# Substitutions in a minibinder against Saccharopolyspora Cas2

The target was the CRISPR-associated endoribonuclease Cas2 from Saccharopolyspora.

Target sequence: MRRHRYLVAYDIRDPRRLRLVAKKMEDFGDRTQYSVFLCDLTRADVADMTRALLTVIDSTIDRILIVDLGSGDSDSRFEFLGRRHGLPTTGHRVL

Starting binder sequence: MSEEDKEFDRLLKKLMDILSAYKQGKISSKEAKEELEKLLEEVKSSEYNFDMLPNLIKVLKKMV

Here is the predicted structure of the unmutated complex.
Amino acid sequence: MRRHRYLVAYDIRDPRRLRLVAKKMEDFGDRTQYSVFLCDLTRADVADMTRALLTVIDSTIDRILIVDLGSGDSDSRFEFLGRRHGLPTTGHRVL
Amino acid sequence: MSEEDKEFDRLLKKLMDILSAYKQGKISSKEAKEELEKLLEEVKSSEYNFDMLPNLIKVLKKMV
């Protein structure tokens, strides 16, 4: 199974949900900065993480950005959870 | 789509263009750090509060 490094950054507008998001992120990676985690994950792990985060956030006001740093490939990719908007197609996904 | 969302998307695209250029070897580590610092200042000057972006940019500066 191929593992990539991901940065997961979030802006959660409620203190209770913020605490829960941070707690869930400890299952997947290590905090590197306020509201930013570095994770070493398979695609299956990312799916598990996404499902867990979606049970906690308010999709109308919260934002989570998942940056796929790859394994040395040339392009970085994104996934968004929560607040939806039109993003560039390369390296982006609106959830 | 709100004006805040459009501004967030614009700033995020700039961030990803910097990372892509770095990963493709089009700019050096030093140039990438300089571009990230310029973007950090642009994000900080925004009328919107995008705390997520400054924090992410700070981490990325350490990784390029």
């Amino acid at each position: 199974m191929r593992r990539h490094r991901y940065l997961v950054a979030y802006d959660i507008r409620d203190p209770r949900r913020l605490r829960l998001v941070a707690k869930k992120m400890e299952d997947f990676g290590d905090r590197t900065q306020y509201s930013v985690f570095l994770c070493d994950l398979t695609r299956a792990d990312v799916a598990d993480m996404t499902r867990a985060l979606l049970t906690v956030i308010d999709s109308t006001i919260d934002r989570i950005l998942i940056v796929d740093l790859g394994s040395g490939d040339s392009d970085s990719r994104f996934e968004f959870l929560g607040r939806r908007h039109g993003l560039p197609t390369t390296g982006h996904r609106v959830l | 789509m709100s004006e805040e969302d459009k501004e967030f998307d614009r700033l995020l695209k700039k961030l990803m263009d910097i990372l892509s250029a770095y990963k493709q070897g089009k700019i050096s580590s030093k140039e990438a750090k300089e571009e990230l610092e310029k973007l950090l200042e642009e994000v900080k000057s925004s009328e919107y509060n995008f705390d997520m972006l400054p924090n992410l940019i700070k981490v990325l500066k350490k990784m390029v």

Every structure and outcome described here was computed, and none comes from a binding measurement.

## 1. M16K and N55D

Substituting M to K at position 16 and N to D at position 55 was predicted to strengthen binding. In helix 1, K16 kept contact with target F78 but not H92. In helix 3, D55 stayed against target Q33 and traded a hydrogen bond to the Y34 backbone for bonds to the backbone and side chain of S35. A carboxylate suits such donors, although neither substitution was tested alone. This mutant became the running best.

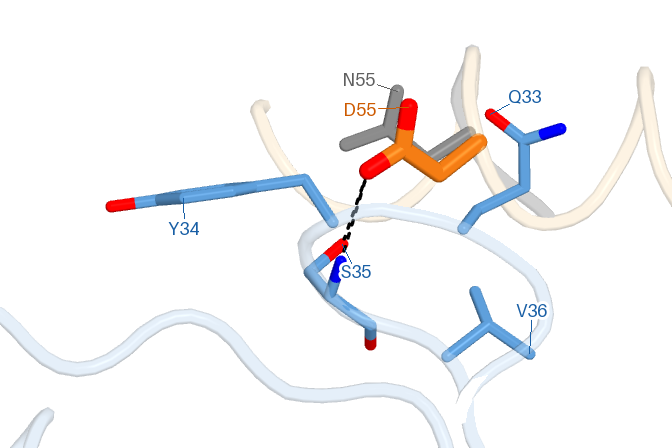
N to D at position 55 beside target Q33, Y34, S35 and V36, with the old side chain gray, the new one orange and target residues blue. Only one of the repeated predictions is pictured each time, with dashes for its possible hydrogen bonds; the discussion ignores those that don't recur across predictions.

## 2. D9Y, L15I, S20N and Q24R

A helix 1 mutant combining D to Y at position 9, L to I at 15, S to N at 20 and Q to R at 24 came out ahead in the prediction. Y9 left target H85 and G86 to lie against F80 and L87, nonpolar partners suited to a ring. N20 hydrogen-bonded to the target S76 backbone, and R24 turned a marginal contact with target D75 into a salt bridge. Position 15 had no stable contact before or after. All four were carried forward, with their separate contributions unresolved.

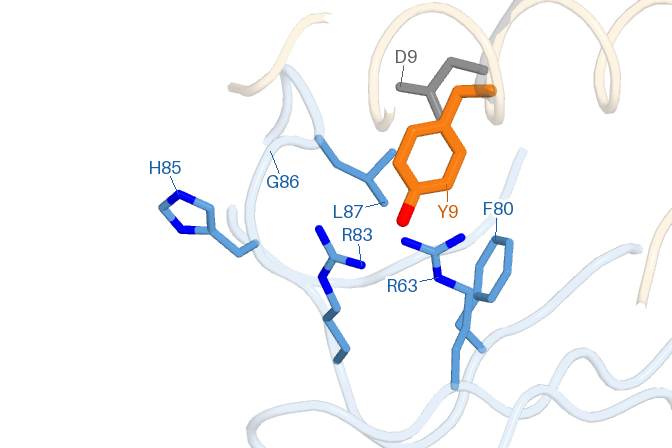
D to Y at position 9, near target F80, H85, G86 and L87.

## 3. K23F

K to F at position 23 was computed to be unfavorable. The helix 1 lysine had hydrogen-bonded to target S76 and the backbone of L69 and S74, whereas phenylalanine only rested against S71. This target loop probably needs a donor, which the ring lacks. K23 was retained.

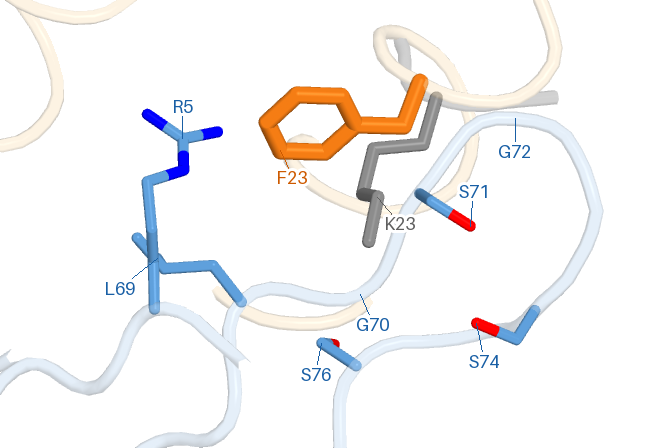
K to F at position 23, beside target L69, S71, S74 and S76.

## 4. E4V

E to V at position 4 left predicted binding about the same. The helix 1 glutamate had only grazed target R13 in the running best, and valine found no lasting partner, so there was apparently little to lose. The substitution was not kept.

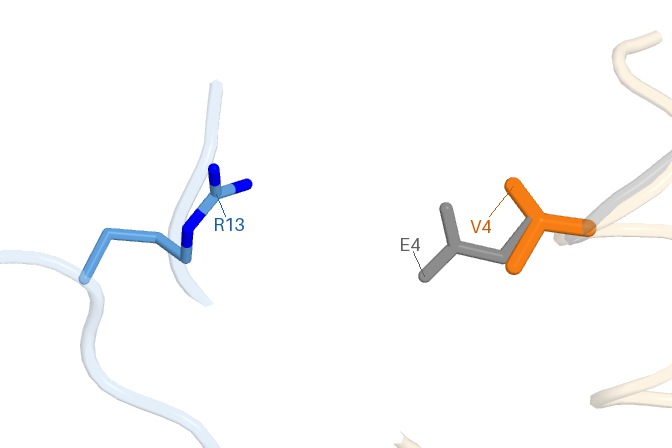
E to V at position 4, near target R13.

## 5. Y9W

Changing Y to W at position 9 was predicted to weaken binding. Tryptophan kept target F80 and exchanged L87 for H85 and L95, with a hydrogen bond to the H85 backbone. However, binder D5 lost its salt bridge to target R83, and binder F8 and L12 lost target R63 and L65, respectively. The larger ring may have displaced its neighbors, and Y9 stayed.

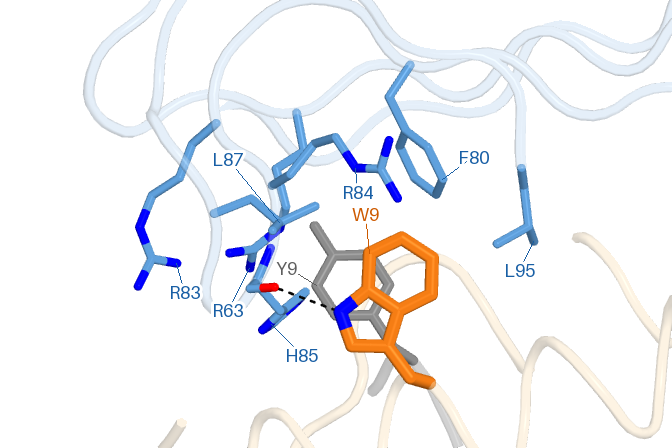
Y to W at position 9, among target F80, H85, L87 and L95.

## 6. D51N

D to N at position 51 made no appreciable difference in the prediction. Both helix 3 side chains merely brushed target S35, suggesting that the charge mattered little there. The running best was unchanged.

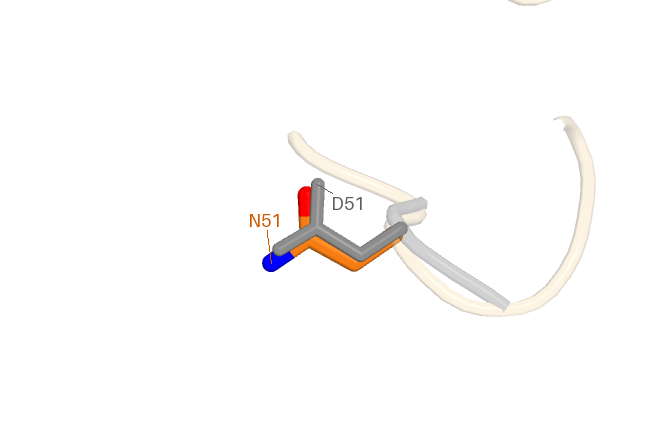
D to N at position 51, with no target residue close enough to be drawn.

## 7. K23I

The mutant with K to I at position 23 came out behind in the prediction. Isoleucine only skimmed the target loop from L69 to S76 and replaced none of the lysine's hydrogen bonds. As with phenylalanine, a nonpolar group seemed a poor match for these oxygen atoms, and it was discarded.

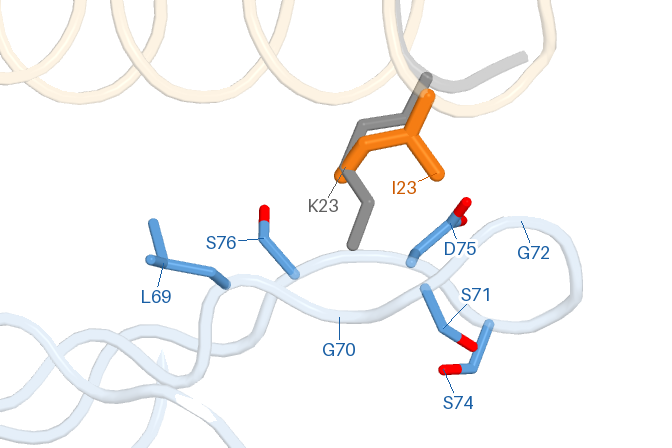
K to I at position 23, facing target L69, S71, G72, S74 and S76.

## 8. L56Q and L60F

Together, L to Q at position 56 and L to F at position 60 were predicted to weaken binding greatly. In helix 3, L56 had lain loosely near target L7, V36 and L65, while L60 sat against L7. The mutant could not be placed reliably, so its contacts were unknown. A polar amide or a bulky ring might each disturb this nonpolar patch. Neither was kept.

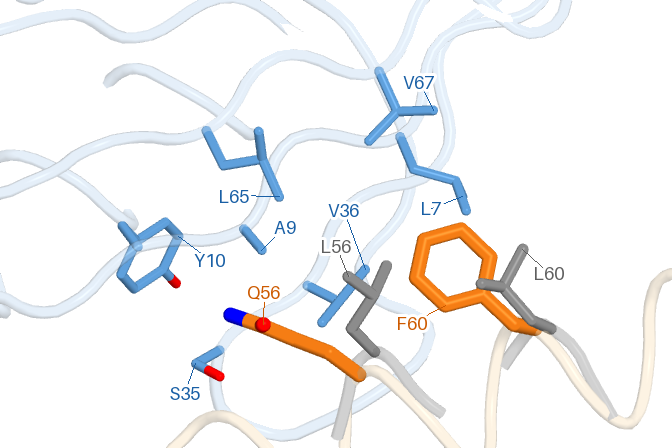
L to Q at position 56 and L to F at 60, laid onto the earlier pose near target L7, V36, L65 and V67.

## 9. L60A

On its own, L to A at position 60 was computed to be strongly unfavorable. Alanine no longer reached target L7. The size of the effect suggested that the leucine was an important hydrophobic anchor, perhaps also supporting the binder's own fold. L60 remained.

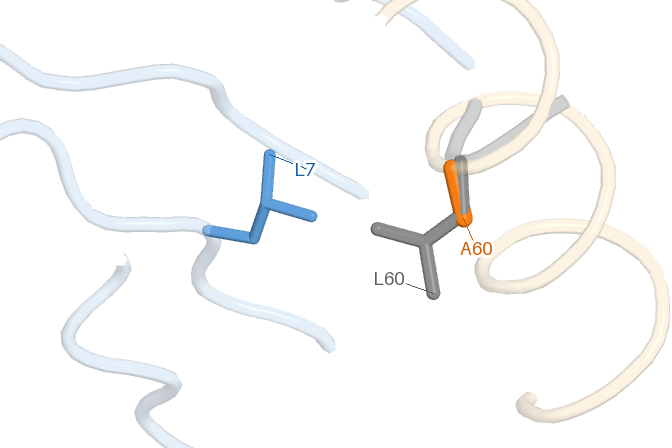
L to A at position 60, opposite target L7.

## 10. D5S, L12Y, R24E and M52I

Combining D to S at position 5, L to Y at 12, R to E at 24 and M to I at 52 put the mutant far behind in the prediction, and its pose shifted. S5 lacked the salt bridges to target R63 and R83. Y12 lost target F78, F80 and L95, keeping L65 and adding V94. E24 no longer engaged target D75, which shares its charge. In helix 3, I52 kept most of the methionine's partners but not target R63. Lost charge pairing and added bulk were both plausible causes, and all four were dropped.

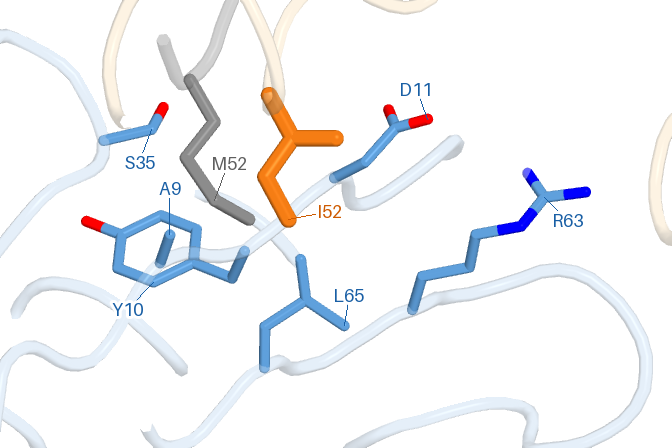
M to I at position 52, near target A9, Y10, D11, R63 and L65.

## 11. N20V, D55E, V59W and L60E

A large predicted weakening of binding followed N to V at position 20, D to E at 55, V to W at 59 and L to E at 60. No trustworthy pose emerged. Previously, N20 and D55 had hydrogen-bonded to target S76 and S35, respectively, V59 had nestled among target L7, T32, Q33 and V36, and L60 had covered L7. Losing L60 might have sufficed, given the alanine result, though tryptophan could also have crowded the site. The running best stood.

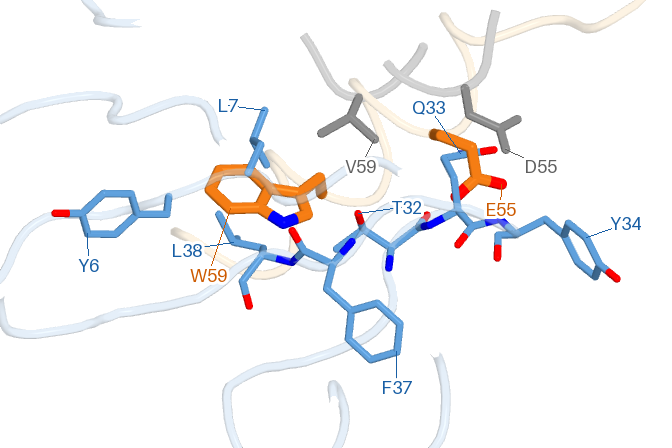
V to W at position 59 and D to E at 55, laid onto the earlier pose near target L7, T32, Q33 and Y34.

## 12. L12A

L to A at position 12 was computed to be favorable. The helix 1 leucine had touched target L65, F78, F80 and L95, and alanine kept only F80. Elsewhere, binder I15 reached target F78, binder N20 settled against S76, and binder E4 formed a salt bridge with R63, although binder K58 and M63 lost contacts. The smaller side chain may have let the helix sit more snugly, consistent with the setback in the mutant containing Y12. This became the running best.

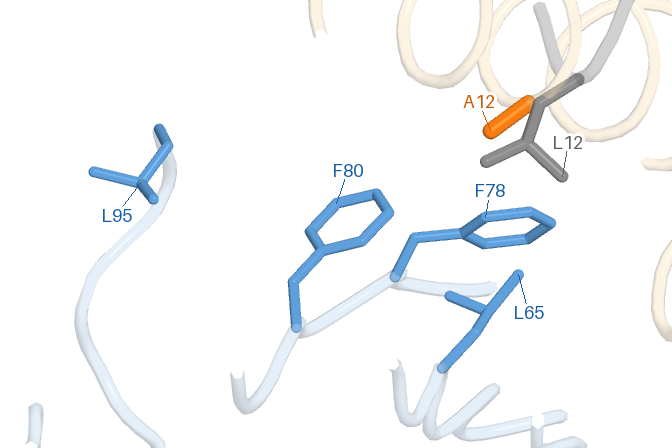
L to A at position 12, facing target L65, F78, F80 and L95.

## 13. L56I and K62M

The helix 3 pair L to I at position 56 and K to M at position 62 came out behind in the prediction. I56 kept target L7 but exchanged V67 for A9, while position 62 stayed at the fringe of target Q33. Isoleucine's branching may fit less well, but the contacts gave no clear explanation. Both were set aside.

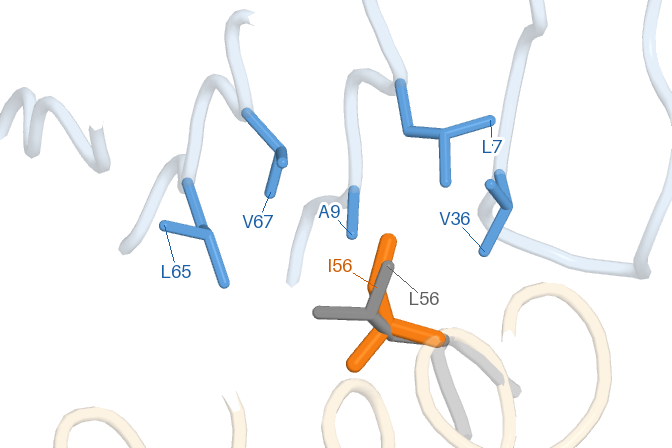
L to I at position 56, near target L7, A9 and V67.

## 14. D5L

D to L at position 5 was predicted to weaken binding. The helix 1 aspartate had paired with target R63 and R83, whereas leucine only leaned on R84. Binder E4 also lost a salt bridge to target R13. This arginine cluster appeared to favor a negative charge, and D5 was retained.

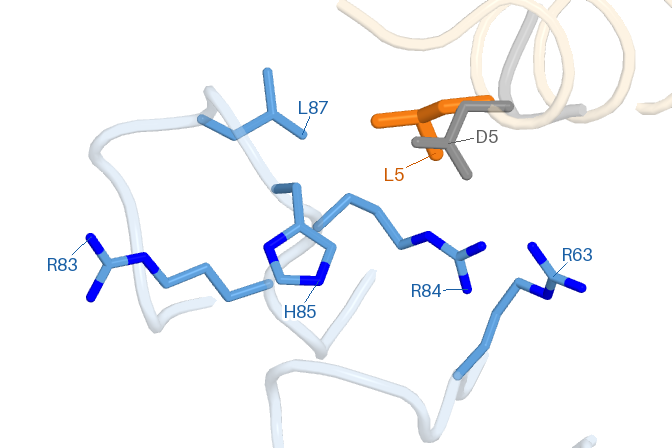
D to L at position 5, among target R63, R83 and R84.

## 15. R24Q and K58E

With R to Q at position 24 and K to E at position 58, the prediction was essentially level. Q24 replaced the salt bridge to target D75 with a hydrogen bond, apparently an adequate exchange. Position 58, in helix 3, remained marginal to target Q33. Neither was adopted.

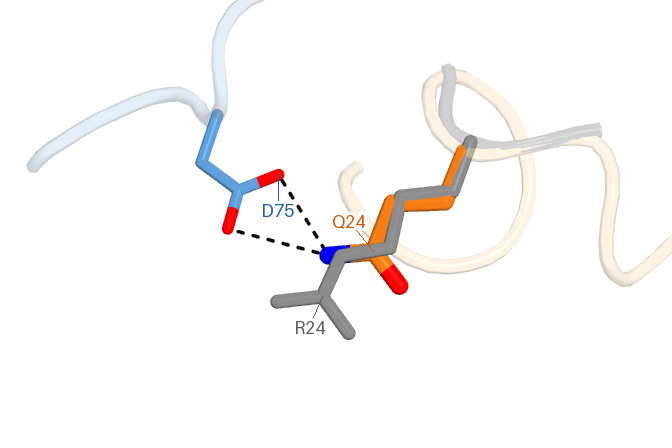
R to Q at position 24, beside target D75.

## 16. D5H and N20Q

D to H at position 5 with N to Q at position 20 was computed to be unfavorable. H5 hydrogen-bonded to target R63 and touched R83 and H85, but the salt bridges were gone. The longer Q20 lost the hydrogen bond to the target S76 backbone. Either loss could have contributed, the former agreeing with the leucine result at position 5. The running best was kept.

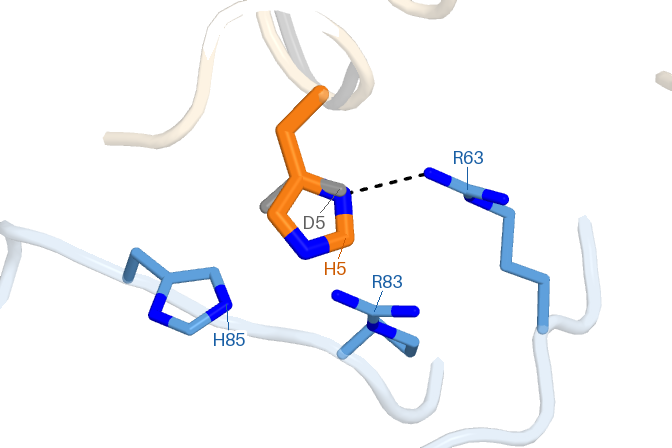
D to H at position 5, near target R63, R83 and H85.

## 17. K58E

K to E at position 58 alone was computed to be neutral and was not retained. Either charge made only glancing contact with target Q33. This suggested that the earlier pairing with Q24 had not concealed opposing effects.

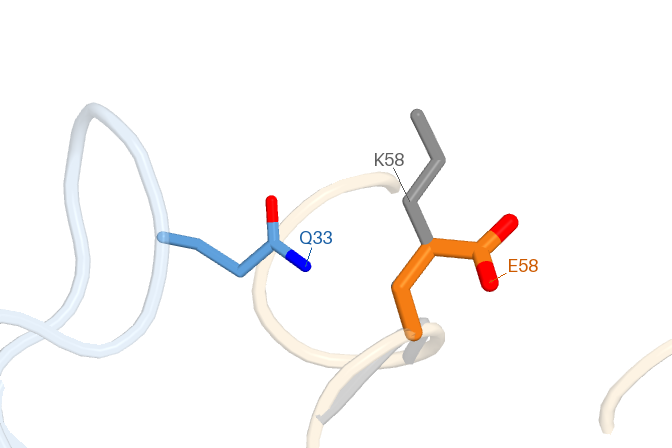
K to E at position 58, near target Q33.

## 18. N49D

N to D at position 49 left predicted binding about where it was. This binder loop residue hydrogen-bonded to target R13 through its own backbone in both designs, which probably made the side chain unimportant. N49 stayed.

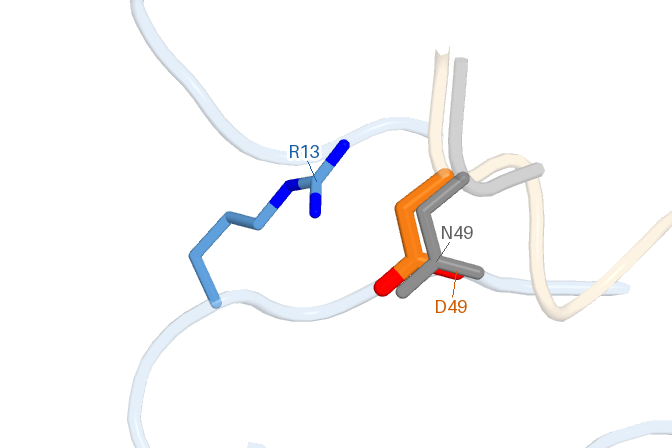
N to D at position 49, beside target R13.

## The best design and what the target favors

The best design was mutant 12, which accumulated the substitutions of mutants 1, 2 and 12. It came out far ahead of the start in the prediction, with a confidently modelled interface.

Final binder sequence: MSEEDKEFYRLAKKIKDILNAYKRGKISSKEAKEELEKLLEEVKSSEYNFDMLPDLIKVLKKMV

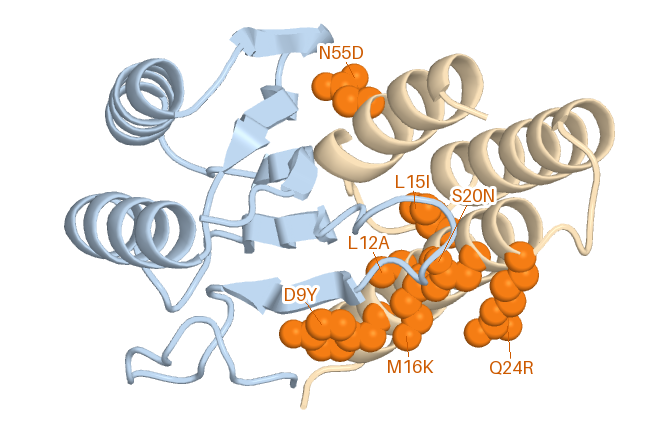
The final complex, with the target pale blue, the binder pale orange and side chains that differ from the start as orange spheres.

On binder helix 3, the predictions favored a nonpolar face of M52, L56, V59 and L60 over the target strands around L7, A9, V36 and V67, with D55 hydrogen-bonding to target S35. L60 was the best-supported anchor, while the others were changed only in combinations.

On binder helix 1, they favored tyrosine over tryptophan at position 9 and alanine over leucine at 12, both against target F80. Polar groups flanked this patch: an acid at position 5 for target R63 and R83, N20 and K23 as donors to the target loop from L69 to S76, and arginine or glutamine at 24 for target D75. Binder positions 4, 49, 51 and 58 tolerated the changes tried. The predictions argued against shortening L60, adding bulk near target F80, removing the charge of binder D5, or placing a nonpolar side chain at position 23.